The target is a PilZ domain-containing protein from Stutzerimonas.

Target sequence: MSDERRQQQRLPIPVTLEVFDASSGERLGRVVDLSLGGFMLLSEQPQTEGAHRCRITRIPPSVGLEELILGTECLWSRAGADDRHHWSGFHFDDLDEAQHLHLQALLECFSHTP

Starting nanobody, numbered sequentially rather than by an antibody scheme: QVQLVESGGGLVQSGDSLRLSCTASGRLSEIAFAGWYRQAPGKRRELVADINRGGITSYADSVKGRFTISRDNTKDTVYLQMNSLKPEDTAVYYCNALRYYGSGDYWGKGTQVTVSS

Predicted starting complex, target first:
Amino acid sequence: MSDERRQQQRLPIPVTLEVFDASSGERLGRVVDLSLGGFMLLSEQPQTEGAHRCRITRIPPSVGLEELILGTECLWSRAGADDRHHWSGFHFDDLDEAQHLHLQALLECFSHTP
Amino acid sequence: QVQLVESGGGLVQSGDSLRLSCTASGRLSEIAFAGWYRQAPGKRRELVADINRGGITSYADSVKGRFTISRDNTKDTVYLQMNSLKPEDTAVYYCNALRYYGSGDYWGKGTQVTVSS
Repeated sequence: MSDERRQQQRLPIPVTLEVFDASSGERLGRVVDLSLGGFMLLSEQPQTEGAHRCRITRIPPSVGLEELILGTECLWSRAGADDRHHWSGFHFDDLDEAQHLHLQALLECFSHTP
Repeated sequence: QVQLVESGGGLVQSGDSLRLSCTASGRLSEIAFAGWYRQAPGKRRELVADINRGGITSYADSVKGRFTISRDNTKDTVYLQMNSLKPEDTAVYYCNALRYYGSGDYWGKGTQVTVSS
């Protein structure tokens, strides 16, 4: 049972990471660009500049984490040309060694197509 | 520190196509967001197309299906392909970029597009 489901889950499935504010529990949006220095969020609402503790979820099981909680700073937020979506840039606060390794593993699994 | 240079504007007839280019003086891969704005005489500057570093795009309703934004990081260039041009598209077109870790926007000087009937 679990072996067949694991084989099925190993097929190329697009990774969609969801971000929540760790303090309020509010869903902020989904990750559309990720690096060791930060991420870009796509959301239906503008984001407030400044400090956010972000909870990154929907992490693929292969990474070995249910979620990743990181301190961040929202540097900018702006409406897209369609007036329905917002783009926001987040910078990670200082990462310890464990957080850095987890983020690297996540980057290897993160998939998005231009 | 980042300089943006637009090119490709001109005078064309209704129904024609133009391709605008915006070349960055730094690495385009450091640009988190790039966009094309336009300003027609007597109107506010409006965002018509945008693209993030990963290639996700959005468009104003007035240009959907006619305009396509793209980027080529090897040439540090963002493009706007404008097809089926209309006189209403006449404007100065400005390239805009925002870095991940920088402050403020960077703007080009603009390029004129004039569409005659």

All structures here are computer models, and every effect on binding is predicted from them, not measured.

What does D50A do in the binder's CDR2?

Result: Predicted binding is unchanged. The aspartate lies against target G80 and hydrogen-bonds to the backbone of A81, while alanine makes no lasting contact. Binder N52 gains a hydrogen bond to the target's V32 backbone, which may compensate. The starting design remains the running best.

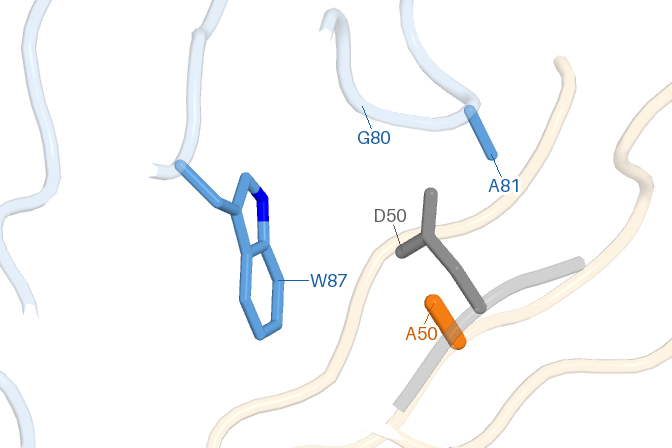
D50A beside target G80, A81 and W87, with the old side chain gray, the new one orange and target residues blue. Throughout, dashed lines are the polar contacts of just the one model drawn; the text goes by what most predictions agree on, which may be fewer bonds.

How does D50G compare?

Result: Computed binding goes down sharply. The variant cannot be placed reliably on the target. Since alanine gives up the same hydrogen bond harmlessly, glycine's extra backbone flexibility is a likelier cause.

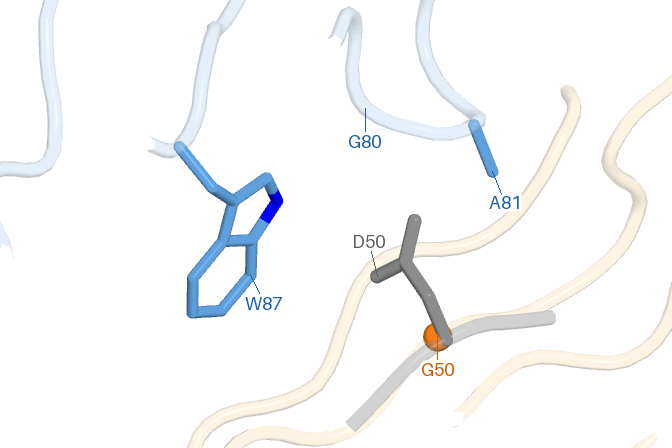
D50G with target G80, A81 and W87.

What happens with Y101L+G102S in CDR3?

Result: The pair is predicted to boost binding greatly, and becomes the running best. Leucine keeps the tyrosine's contacts with target G37 and H91, and serine adds a light touch on L75 and W76. In CDR2, binder D50 now rests against target W87, and N52 hydrogen-bonds to the V32 backbone. A smaller, less flexible loop tip may seat the binder better, but neither substitution can be credited alone.

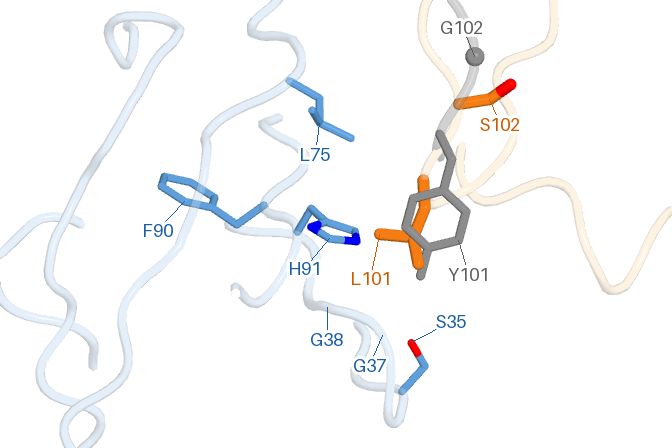
Y101L+G102S among target S35, G37, G38, L75, F90 and H91.

What is the effect of L98F, also in CDR3?

Result: Predicted binding stays about level. Phenylalanine keeps leucine's contact with target W76 and reaches R78, but binder F33 loses its own contact with R78, so the exchange may cancel out. Leucine stays.

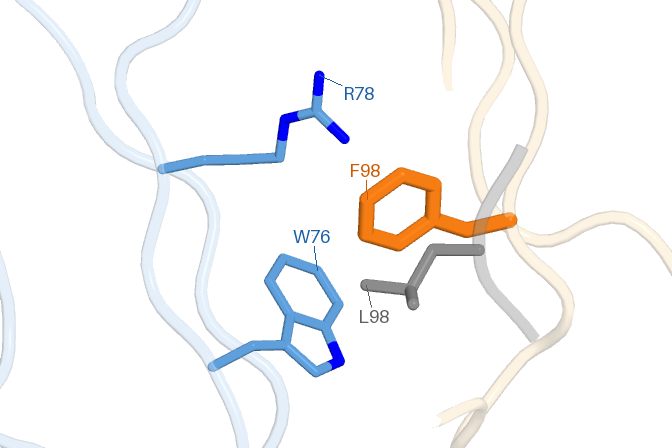
L98F next to target W76 and R78.

How does Y59W fare in CDR2?

Result: This variant is predicted to bind worse. Tyrosine and tryptophan both only graze target A81 and D82, so the contacts do not explain the drop.

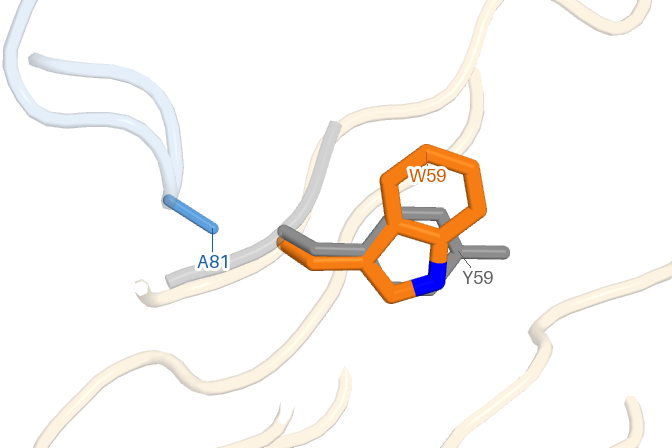
Y59W near target A81.

What about its neighbour, with S58N?

Result: The substitution is predicted to impair binding severely. Serine hydrogen-bonds to the backbone of target A81 and lies against D82, whereas the asparagine variant yields no trustworthy complex. A longer polar group may be unable to reproduce that bond's geometry.

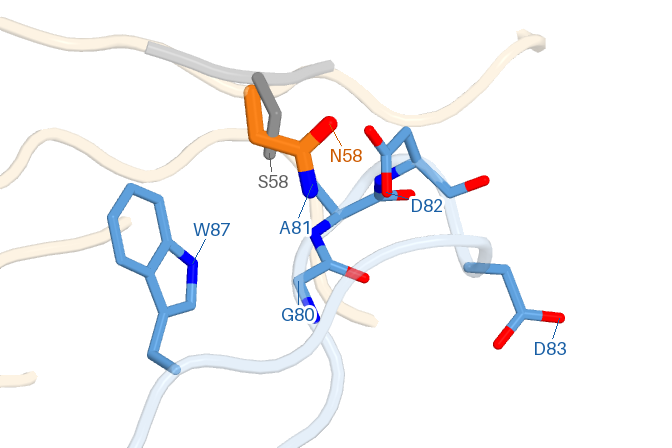
S58N laid onto the earlier design's pose, with target G80, A81, D82, D83 and W87.

What follows from R53V+S102E, spanning CDR2 and CDR3?

Result: Computed binding goes down steeply. Valine still touches target D33 but cannot form arginine's salt bridge with it, and glutamate, like serine, only brushes L75 and W76. Binder N52 also loses its bond to target V32. The missing charge pair is a plausible cause, though the substitutions are not separated here.

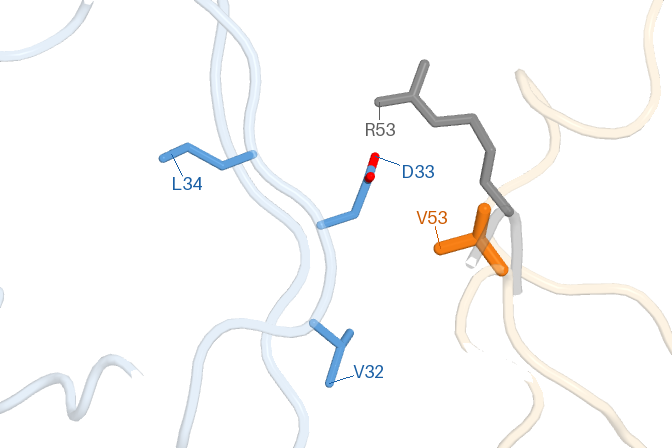
R53V beside target V32, D33 and L34.

Does Y59F make a difference?

Result: Predicted binding is essentially unchanged. The glancing contact gives way to a backbone-to-backbone hydrogen bond with target D82, which does not involve the ring. The hydroxyl appears dispensable, but the running best keeps tyrosine.

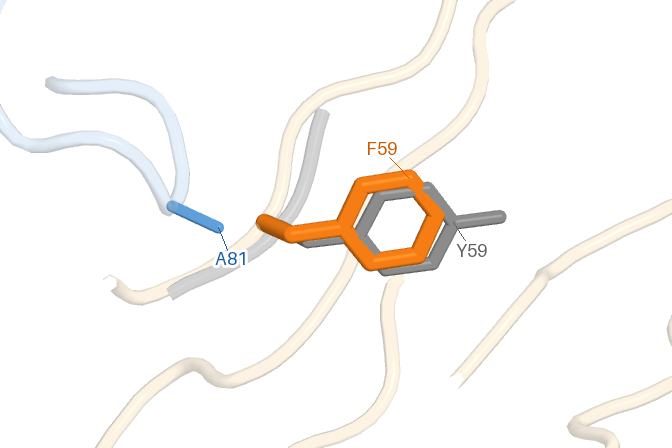
Y59F near target A81.

What does I56M do in CDR2?

Result: It is predicted to diminish binding. Isoleucine touches both V32 and W87 of the target, while methionine keeps only V32, and binder N52 loses its bond to the V32 backbone. The compact, branched side chain probably fits this hydrophobic patch better than a flexible one.

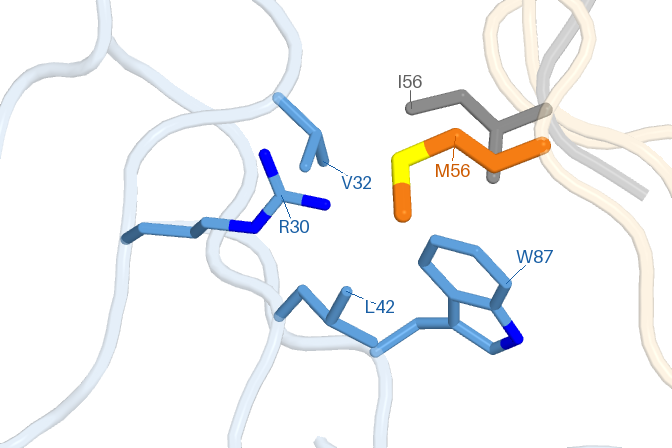
I56M with target R30, V32, L42 and W87.

How does R53L fare on its own?

Result: The variant is predicted to bind far worse. The salt bridge to target D33 disappears and leucine meets R10 instead. Binder D50, N52 and Y100 lose contacts with target W87, V32 and S35, respectively. This single substitution suggests that the arginine helps hold the whole binder in position.

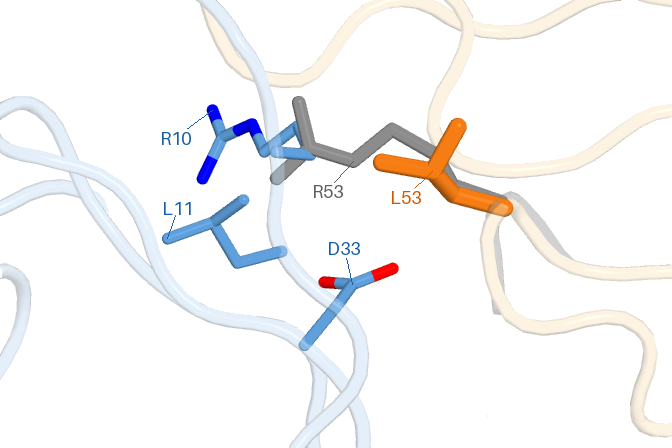
R53L with target R10, L11 and D33, the old binder laid onto the new pose.

What happens with S102R?

Result: Computed binding holds roughly steady. Arginine skims target L75 and W76 just as serine does, suggesting a peripheral position with room for a long, charged side chain. Serine is retained.

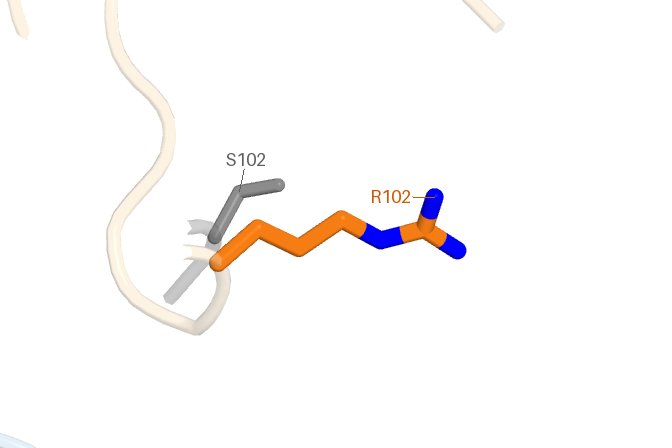
S102R, with no target residue close enough to be drawn.

What comes of L98A+Y100G in CDR3?

Result: Predicted binding is about the same. Alanine gives up target W76 and only grazes R78. Glycine loses the tyrosine's contacts with target D33, S35, G38 and F39, including hydrogen bonds to the S35 and G38 backbones. Binder L101, however, moves from target G37 to G38, F39 and M40, perhaps filling the vacated space. Neither substitution is carried forward.

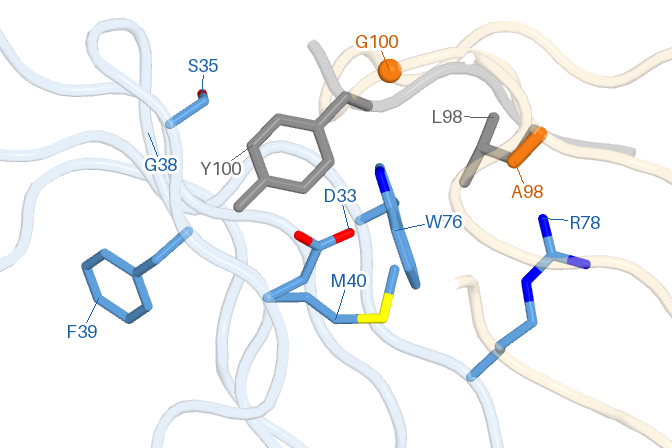
L98A+Y100G with target D33, S35, G38, F39, M40, W76 and R78.

What is the effect of D50V?

Result: Predicted binding is greatly reduced, and no dependable pose emerges. In the running best, the aspartate hydrogen-bonds to target W87 and the A81 backbone. Valine can do neither, but alanine was tolerated in the starting design, so crowding by the branched side chain may also matter.

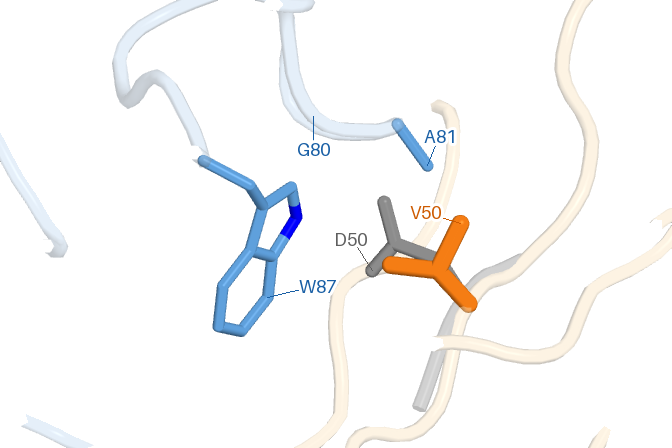
D50V laid onto the earlier design's pose, with target G80, A81 and W87.

How does S58R+L98W turn out?

Result: Together they are predicted to impair binding heavily. They replace the serine bonded to target A81 and the leucine against W76, and the resulting pose is too uncertain to read. The S58N round makes another long polar residue at 58 suspect, but tryptophan's bulk could contribute too.

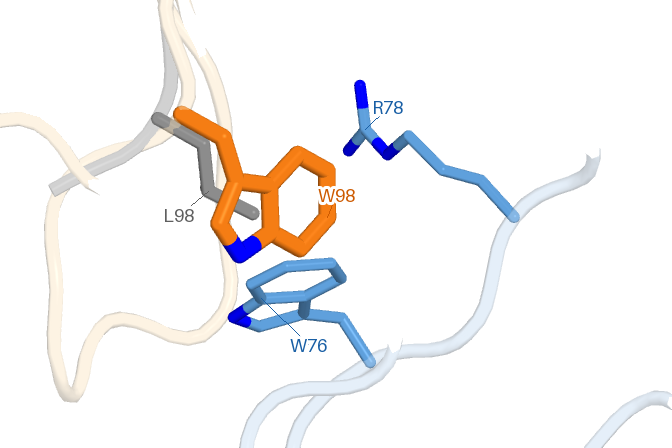
L98W laid onto the earlier design's pose, with target W76 and R78.

What does N96Q change at the base of CDR3?

Result: Computed binding hardly moves. Asparagine's hydrogen bond to target R78 fades to a faint contact with glutamine, while binder A60 gains a backbone hydrogen bond with target A81, possibly offsetting the loss. Asparagine stays.

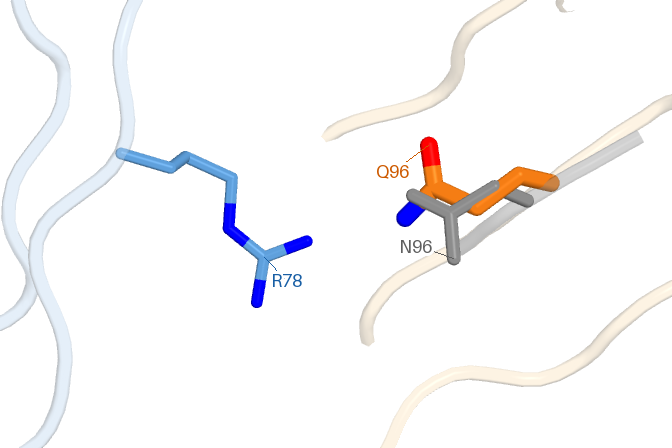
N96Q beside target R78.

What about R53T+S102I?

Result: This pair is predicted to bind much worse. Threonine hydrogen-bonds to target D33 in place of the salt bridge, and isoleucine only brushes L75. As with valine and leucine at 53, binder N52 and Y100 lose contacts with target V32 and S35. A neutral hydrogen bond seems a poor replacement for the charge pair, although S102I may share the blame.

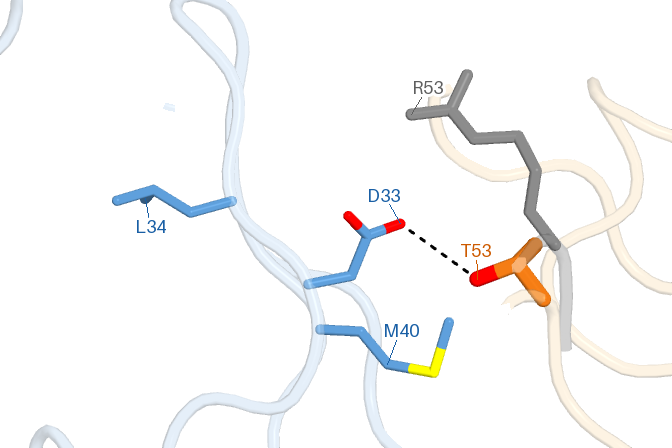
R53T with target D33, L34 and M40.

How does F33L fare in CDR1?

Result: It is predicted to improve binding and joins the running best. Phenylalanine touches target M40, R78 and W87, and leucine keeps R78 and W87. No new contact explains the gain, though a smaller hydrophobic side chain may sit more comfortably between these large residues.

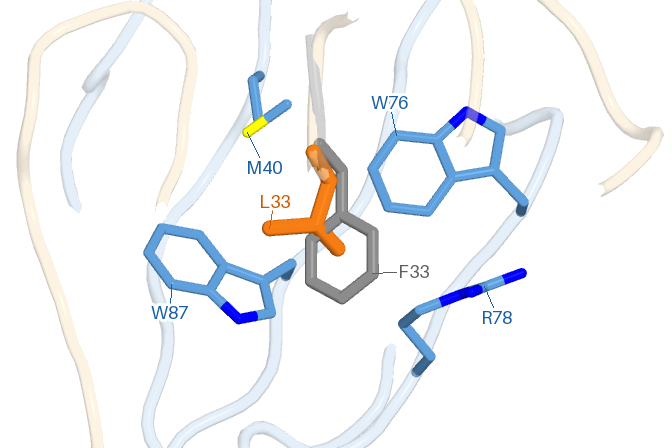
F33L among target M40, W76, R78 and W87.

What happens with S58F?

Result: Computed binding goes up, and the substitution is kept. Serine's hydrogen bond to target A81 is lost, as is binder N52's bond to V32, but the ring lies against target L42, A81, D82, H85 and W87. Binder D50 also gains contact with G80 and A81. Burying this partly hydrophobic surface probably outweighs the lost bonds, and it suggests that size alone was not asparagine's problem.

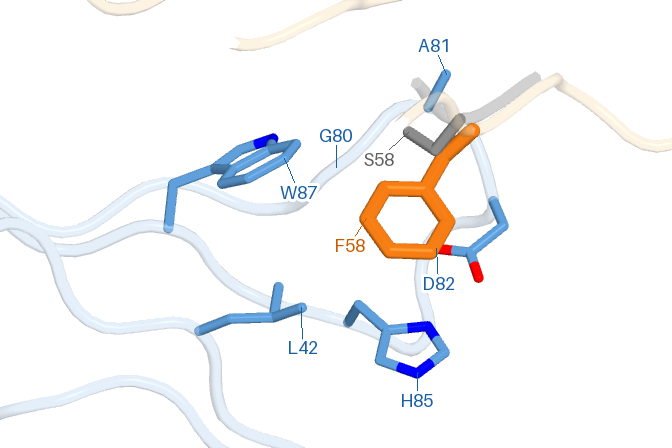
S58F among target L42, G80, A81, D82, H85 and W87.

The best design overall carries F33L+S58F+Y101L+G102S. It is predicted to bind far better than the starting nanobody, with a confidently modelled interface.

Final sequence: QVQLVESGGGLVQSGDSLRLSCTASGRLSEIALAGWYRQAPGKRRELVADINRGGITFYADSVKGRFTISRDNTKDTVYLQMNSLKPEDTAVYYCNALRYLSSGDYWGKGTQVTVSS

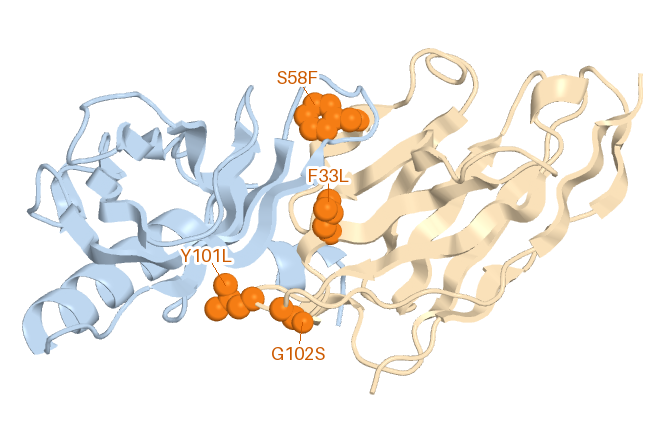
The final complex, with the target pale blue, the binder pale orange and side chains that differ from the start as orange spheres.

What, then, does this target want from a binder?

The predictions favor hydrophobic side chains around target W87: leucine at binder position 33, isoleucine at 56 and phenylalanine at 58. They also favor arginine at 53, paired with target D33, since every variant lacking it is predicted to bind far worse. Aspartate at 50 hydrogen-bonds to target A81 and W87, though alanine is tolerated in the starting design.

In CDR3, the predictions favor L101 together with S102, the leucine lying against target G37, G38, L75 and H91. Binder Y100 bonds to the target's backbone and D105 forms a salt bridge with target R78, but Y100 can be lost alongside L98 at little predicted cost, and D105 is untested. Positions 96, 98 and 102 each accept an alternative.

The substitutions to avoid, by these predictions, are glycine or valine at 50, uncharged residues at 53, methionine at 56, asparagine and possibly arginine at 58, and tryptophan at 59.